# Reading a minibinder's interface with a Streptomyces protein

The starting design is a helical minibinder of 75 residues that rests its third and fourth helices against the target, a DUF3558 domain-containing protein from Streptomyces.

Target sequence: MQGLPRGRARSAWAAAIGAALLVASVSACSSSEPEREYATPKELCGAEVSATSLEPLLPPGKKIAVKPASAVGVKRCRLEVDGKVVFSTSVEKLGADTSARDVATSAIGVDPNDAGADNGRFIYSKTGAVGRVECPKTAGADSSFWVTARVSGDADAADMRRFIKEYATAAAGSGACAEG

Starting design: MLFEELKKMVKEAETKQTYKYQLEFVEQVKKEKKKVKNKKEYLELKKLALQFVEVLEMKGNPYADEVEELLEAIL

Backbone model:
Amino acid sequence: MQGLPRGRARSAWAAAIGAALLVASVSACSSSEPEREYATPKELCGAEVSATSLEPLLPPGKKIAVKPASAVGVKRCRLEVDGKVVFSTSVEKLGADTSARDVATSAIGVDPNDAGADNGRFIYSKTGAVGRVECPKTAGADSSFWVTARVSGDADAADMRRFIKEYATAAAGSGACAEG
Amino acid sequence: MLFEELKKMVKEAETKQTYKYQLEFVEQVKKEKKKVKNKKEYLELKKLALQFVEVLEMKGNPYADEVEELLEAIL
Repeated sequence: MQGLPRGRARSAWAAAIGAALLVASVSACSSSEPEREYATPKELCGAEVSATSLEPLLPPGKKIAVKPASAVGVKRCRLEVDGKVVFSTSVEKLGADTSARDVATSAIGVDPNDAGADNGRFIYSKTGAVGRVECPKTAGADSSFWVTARVSGDADAADMRRFIKEYATAAAGSGACAEG
Repeated sequence: MLFEELKKMVKEAETKQTYKYQLEFVEQVKKEKKKVKNKKEYLELKKLALQFVEVLEMKGNPYADEVEELLEAIL
């Protein structure tokens, strides 16, 4: 598959001037990618995640900080790159009758009608996802536990789907289920 | 439409970064909560509040944490 991105909306047309050196397509579209100068975190506020799953969702930048936050009934983990939030997750305890569509209704970056996975356990888009945490029976019959994830920019929906599935497992293992 | 003023305030939040505006948003959420009649409306209100906070966080606003705590107290 020959995917040569030409004619990108570069208003300065600098790439076209560079092509004047040769008739052959020098890859102006392969100009250097912005660098990720920080190490990808190996955990999100107590939940272990693989760098392989998290890294595709993170932008270039120089410094990353992991910032826990909480609201009533929800624990959040915000990642800041160069002082700005670029990625957020949450773990929330909700009622037993909660559906993924309910969670998506209150989530950022994903809507109830976005793509589903695993028989409605997950709903995801290129910008966000929600998923049900599978807790042991000892977590209480009157509760359900949910994770969300959200990027500030755009990402690949497949990467988001992969992340939210891993994060749901990680949240179960990090003690989220013990809160109830 | 439901929550039209809040939706407008969320859209304007990036450019209106004063503490006064942020407190006006909190007060508007408090007013709108009194109109909530069902679970779906509550979830939509909660999303708008979270969207407002996320704009403050993305802009590095120094009051983002305080605004989130205020919204938590009324939601």

The binder's third helix runs along a target helix bearing Asp102, Thr105 and Ser106, passes the loop at Ile108, and reaches the target's strands. Its fourth helix sits by the target's strand residues Ala71, Arg76 and Arg78. Every structure and binding outcome here is computed rather than measured.

Each step begins from the best design so far, and its edits are carried forward only where stated.

## The third helix and its neighbours

Problem 1. The binder's Glu54 lies against the target's Ile108. Does E54G leave predicted binding unchanged?

Solution. No, predicted binding goes down, and the variant cannot be placed reliably on the target. Glycine removes the side chain that met Ile108 and probably loosens the helix too.

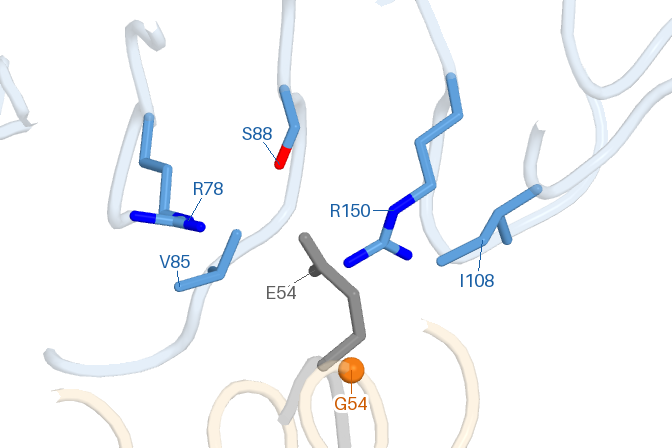
E54G near target Arg78, Ile108 and Arg150, with the old side chain in gray, the new residue in orange and target residues in blue. Here and below, any dashes link polar atoms that lie close in one sampled model; the text counts only contacts that most of the models share.

Problem 2. The binder's Gln51 also touches target Ile108. Assume Q51R is introduced. Is binding predicted to drop?

Solution. Yes, it is predicted to drop. No dependable binding arrangement emerges. A longer, charged side chain may fit poorly beside the nonpolar isoleucine.

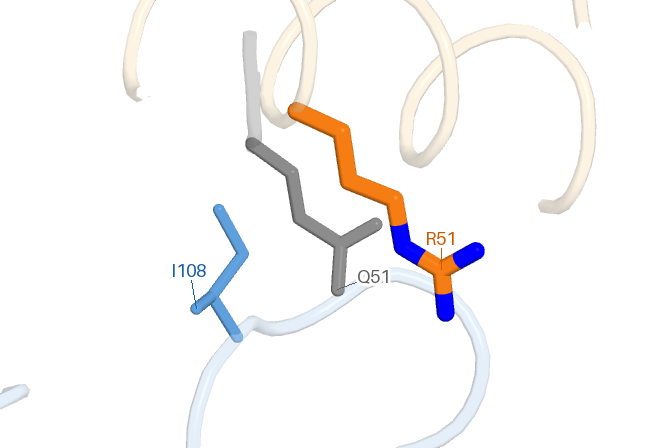
Q51R beside target Ile108.

Problem 3. The binder's Lys39 forms a salt bridge with target Asp102, and its Leu50 rests on target Ile108. Is predicted binding improved by K39L/L50K?

Solution. It appears not; little changes. Leu39 only grazes Asp102, while Lys50 still meets Ile108 and hydrogen-bonds to the backbone of target Ser106. Binder Lys47 gains a hydrogen bond to target Ala104's backbone, and binder Glu72 leaves target Ala71. Gains and losses may cancel.

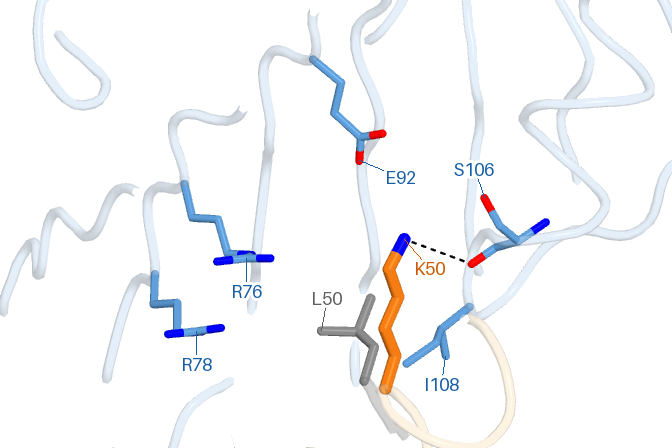
L50K among target Arg76, Glu92, Ser106 and Ile108.

Problem 4. The binder's Lys47 lies across target Ser106 and Ala107, hydrogen-bonds to the latter's backbone and pairs with target Asp111. Does K47Q reduce predicted affinity?

Solution. Yes, predicted affinity falls sharply, leaving no trustworthy model of the complex. Glutamine is shorter and neutral, so it cannot form the salt bridge, which likely helps anchor this helix.

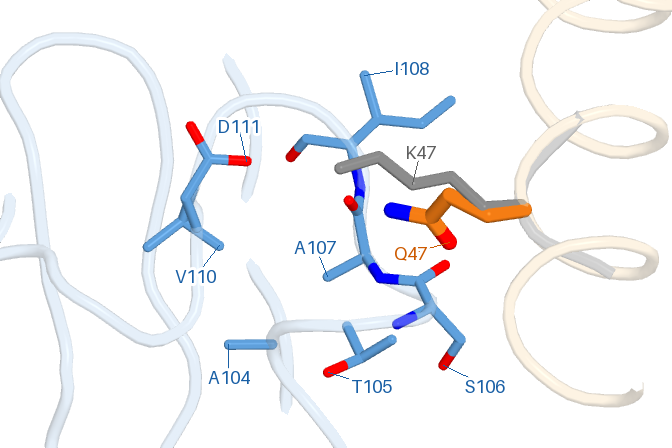
K47Q overlaid on the earlier design's pose, near target Ser106, Ala107 and Asp111.

Problem 5. The binder's Val53 has no lasting contact with the target. Is the V53A variant expected to out-bind the best design so far?

Solution. No, the prediction is roughly a tie. Alanine also stays out of steady contact, so trimming this side chain presumably costs the interface little.

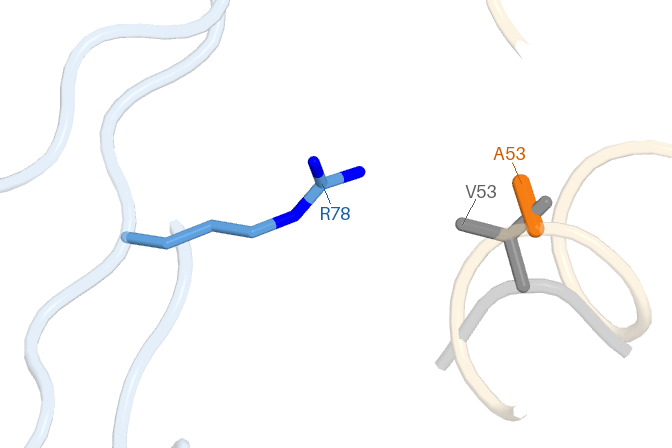
V53A with target Arg78.

Problem 6. The binder's Leu43 nestles against target Asp102, Thr105 and Ser106, while its Glu68, on the fourth helix, forms salt bridges with target Arg76 and Arg78. Does L43H/E68Q leave computed binding unchanged?

Solution. No, computed binding goes down, and the binder's placement becomes uncertain. Histidine may fit less snugly than leucine, and glutamine gives up the negative charge. Either edit could be responsible.

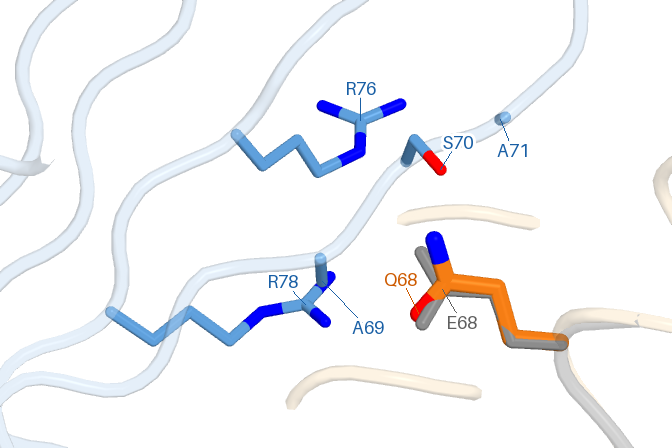
E68Q overlaid on the earlier design's pose, near target Ala71, Arg76 and Arg78.

## The fourth helix and the target's strands

Problem 7. Assume E68F is introduced, replacing the binder glutamate that pairs with target Arg76 and Arg78. Is binding predicted to drop?

Solution. No, it is predicted to rise greatly, and E68F is carried forward. Phe68 spreads over target Ala69, Ser70, Ala71, Val74 and Arg76. The target's arginines still find partners, as binder Glu57 adds a salt bridge to Arg76 and binder Asp65 adds one to Arg78. Binder Glu72 reaches target Val74, while Glu57 leaves target Val85. The ring probably suits this patch of small, mostly nonpolar side chains, with nearby acids balancing the charge.

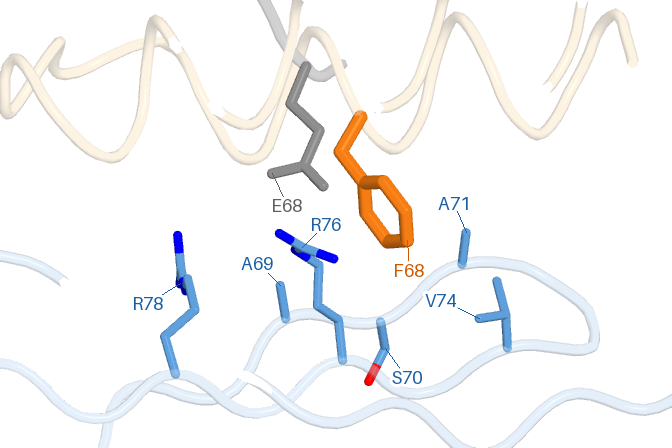
E68F among target Ala69, Ser70, Ala71, Val74, Arg76 and Arg78.

Problem 8. The binder's Phe68 now covers the target patch around Ala71 and Val74. Is predicted binding improved by F68Y?

Solution. It appears not; predicted binding worsens greatly. Tyr68 retains only target Ala71 and Arg76, and binder Glu72 loses target Val74. The added hydroxyl likely lacks room or a hydrogen-bond partner, displacing the ring.

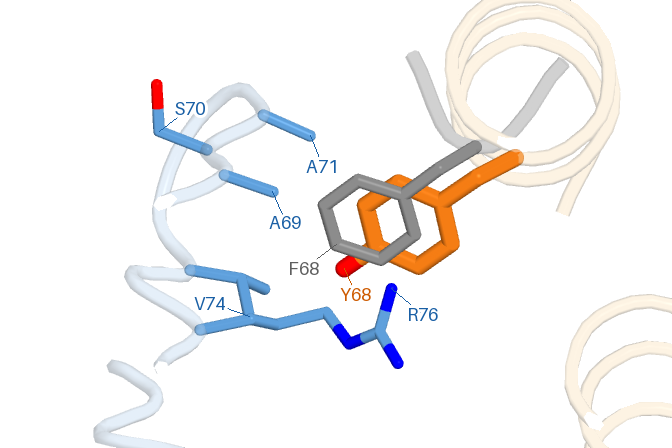
F68Y among target Ala69, Ser70, Ala71, Val74 and Arg76.

## The target's helix and nearby side chains

Problem 9. In the best design so far, Glu54 touches target Ile108 and Arg150, forming a salt bridge with the latter. Does E54D reduce modelled affinity?

Solution. Yes, modelled affinity decreases. Asp54 keeps the salt bridge but loses the packing against Ile108 and Arg150, and binder Phe68 loses target Ala69. Together with E54G, this suggests that glutamate's length matters and charge alone is insufficient.

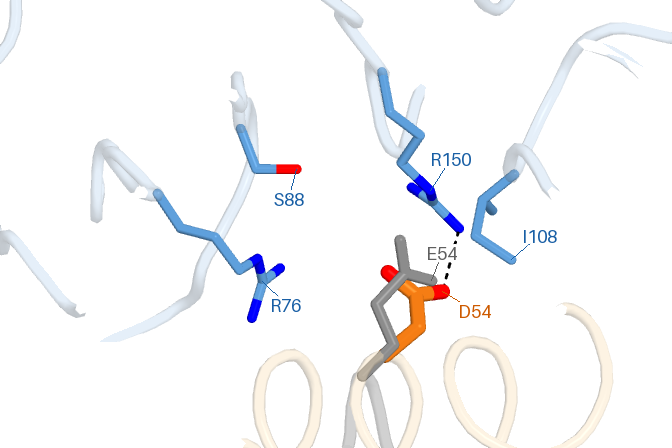
E54D near target Arg76, Ser88, Ile108 and Arg150.

Problem 10. The binder's Lys39 touches and pairs with target Asp102, while its Lys46 pairs with target Glu92 and leans on target Ser106. Is the K39V/K46L variant expected to out-bind the best design so far?

Solution. No, it is predicted to fall far short, with no convincing way to dock. Neither replacement can form a salt bridge. Since losing Lys39 is tolerated in step 3, Lys46 is the likelier cause, though neither edit is tested alone.

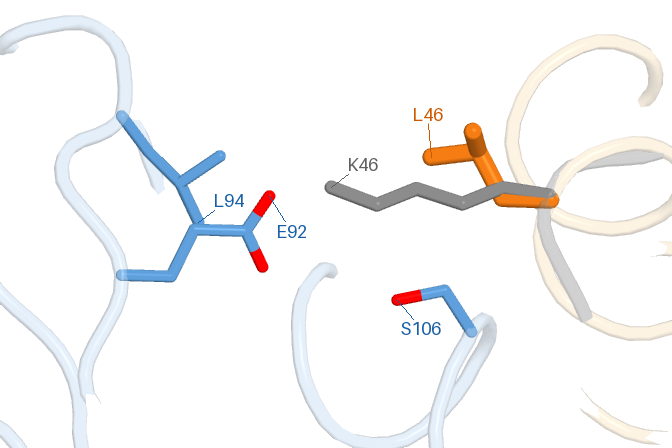
K46L overlaid on the earlier design's pose, near target Glu92, Leu94 and Ser106.

Problem 11. The binder's Lys47 touches target Ser106 and pairs with target Asp111, and its Leu50 meets target Ile108. Does K47G/L50F leave predicted binding unchanged?

Solution. No, predicted binding drops steeply, and the complex cannot be modelled with confidence. Step 4 suggests that losing Lys47 could be enough, although glycine's flexibility or phenylalanine's bulk may contribute.

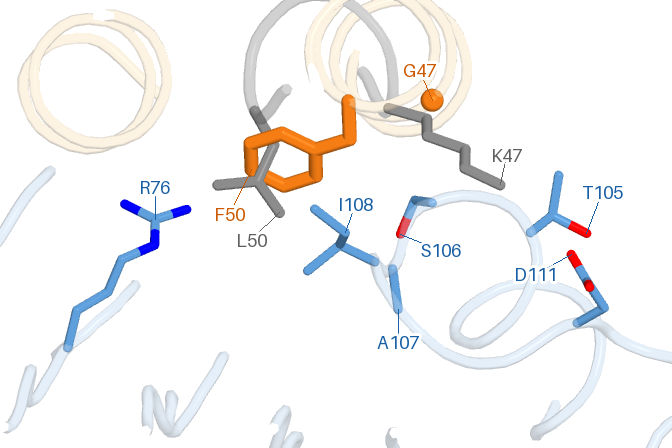
K47G/L50F near target Arg76, Ser106, Ile108 and Asp111.

## Around the rim of the interface

Problem 12. The binder's Gly60, in the loop between its third and fourth helices, makes no regular target contact. Assume G60N is introduced. Is binding predicted to drop?

Solution. No, it is predicted to rise, and G60N is kept. Asn60 brushes target Glu80 and Gly83, and binder Leu50 gains contact with target Arg76. A small polar side chain may extend the rim, but such light contacts do not fully explain the gain.

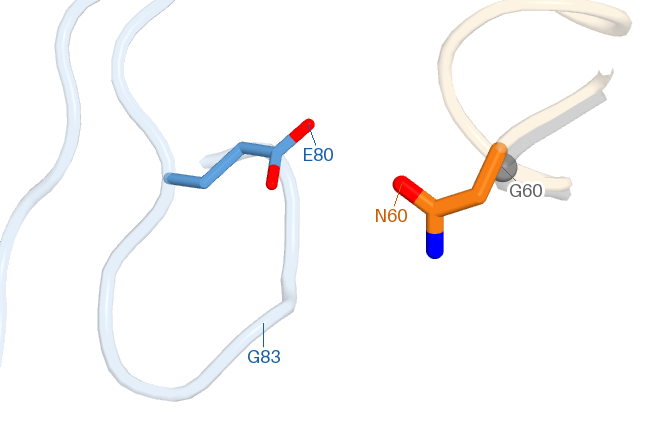
G60N beside target Glu80 and Gly83.

Problem 13. The binder's Thr15, on the first helix, lies away from the target. Is computed binding improved by T15V?

Solution. It appears not; computed binding stays about level. Val15 is likewise out of reach. Binder Asn60 gains a hydrogen bond to target Gly83's backbone, without evident benefit.

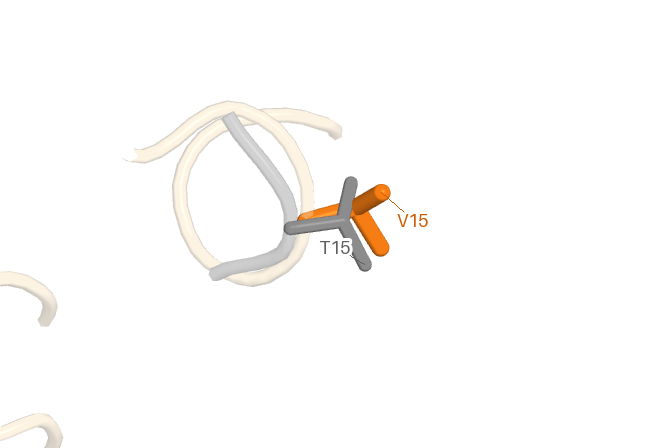
T15V, with no target residue close enough to draw.

Problem 14. The binder's Glu44 skims target Thr105. Its Glu72 rests on target Ala71 and Val74, close to the negative charge of target Glu92. Does E44K/E72M reduce predicted affinity?

Solution. No, predicted affinity increases, and both edits are kept. Lys44 has no steady partner, while Met72 stays on Ala71 and Val74. Binder Leu43 trades packing on target Ser106 for a hydrogen bond from its own backbone, binder Asn60 bonds to target Gly83's backbone, and binder Phe68 regains target Ala71. Binder Leu50 loses target Arg76 and Ile108. Methionine plausibly relieves charge repulsion while suiting the nonpolar patch, but the edits' contributions cannot be separated.

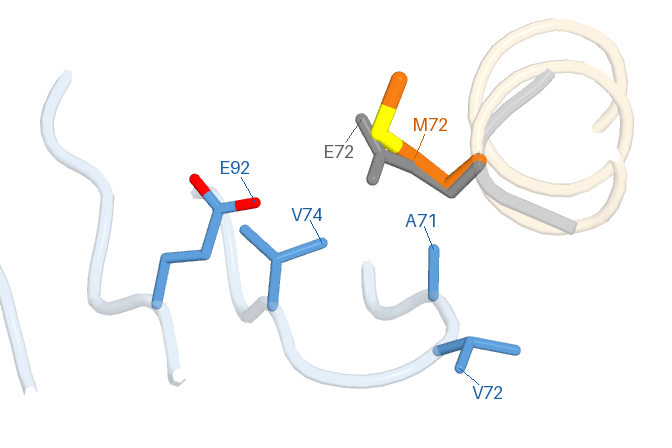
E72M near target Ala71, Val72, Val74 and Glu92.

## The two ends of the third helix

Problem 15. The binder's Leu43 sits against target Asp102 and Thr105, and its backbone hydrogen-bonds to target Ser106. Is the L43R variant expected to out-bind the best design so far?

Solution. No, its predicted binding is far weaker. Arg43 keeps the packing and forms a salt bridge with Asp102, but binder Lys39 loses that aspartate, and binder Asp65 leaves target Ala69. The new bridge seems merely to replace an old one, which hardly explains so large a fall. This site may prefer a compact nonpolar residue, an idea consistent with step 6.

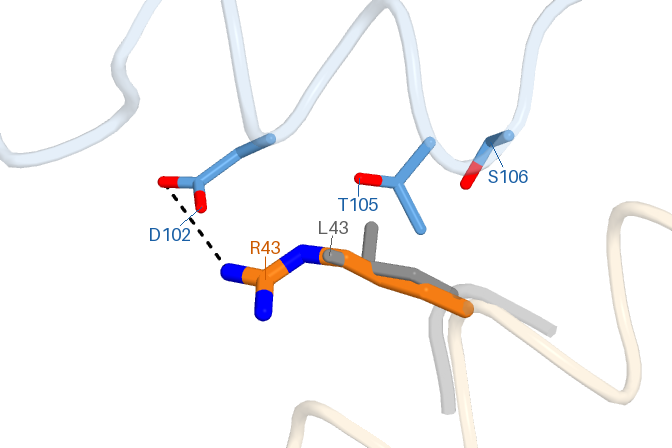
L43R beside target Asp102, Thr105 and Ser106.

Problem 16. The binder's Glu57 forms salt bridges with target Arg76 and Arg78 and lies against the latter. Does E57D leave predicted binding unchanged?

Solution. Yes, predicted binding is about the same, so Glu57 stays. Asp57 preserves those contacts. Binder Lys47 gains a hydrogen bond to target Ala107's backbone, binder Leu50 returns to target Ile108, and binder Asp65 pairs with Arg76, while binder Phe68 loses target Ala69. Here charge seems to matter more than length.

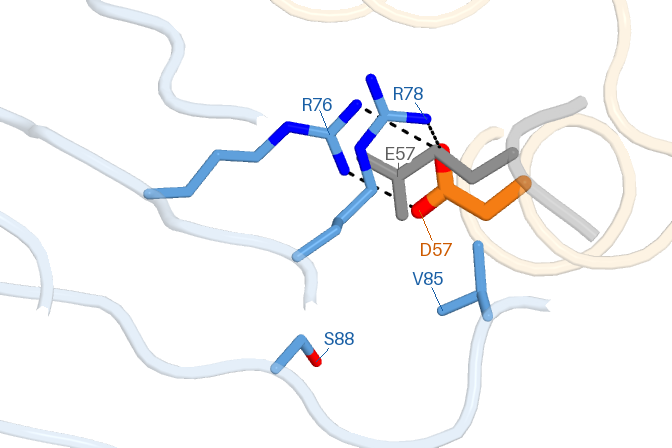
E57D near target Arg76, Arg78, Val85 and Ser88.

## The whole interface

The best design overall carries E44K/G60N/E68F/E72M and is predicted to bind far better than the start.

Its sequence: MLFEELKKMVKEAETKQTYKYQLEFVEQVKKEKKKVKNKKEYLKLKKLALQFVEVLEMKNNPYADEVFELLMAIL

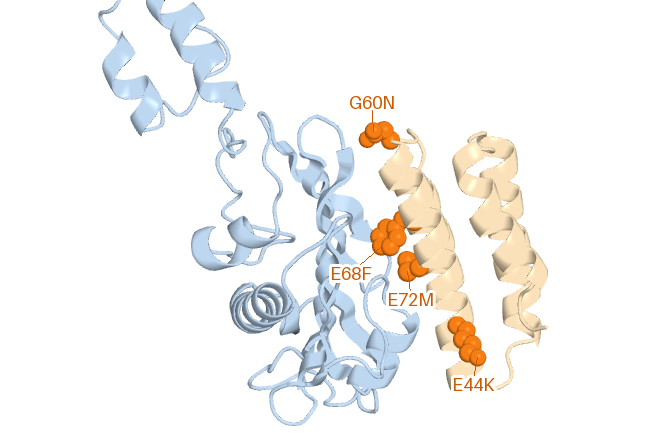
The final complex, with the target pale blue, the binder pale orange and side chains that differ from the start as orange spheres.

Above all, the predictions favor phenylalanine at binder position 68, covering the target's strands around Ala71 and Val74, with acids at binder positions 57 and 65 pairing with target Arg76 and Arg78. Either acid serves at 57. They also favor asparagine at binder position 60, and methionine at 72 in combination with lysine at 44.

Along the binder's third helix, the predictions favor Leu43 against the target's helix, Lys47 paired with target Asp111, probably Lys46 paired with target Glu92, and Gln51 and Glu54 beside target Ile108, with Glu54 also reaching target Arg150. Binder positions 15 and 53 tolerate the modest edits tried. The predictions argue against a ring hydroxyl at binder position 68, arginine at 43 or 51, a shorter side chain at 54, and giving up the lysine at 47.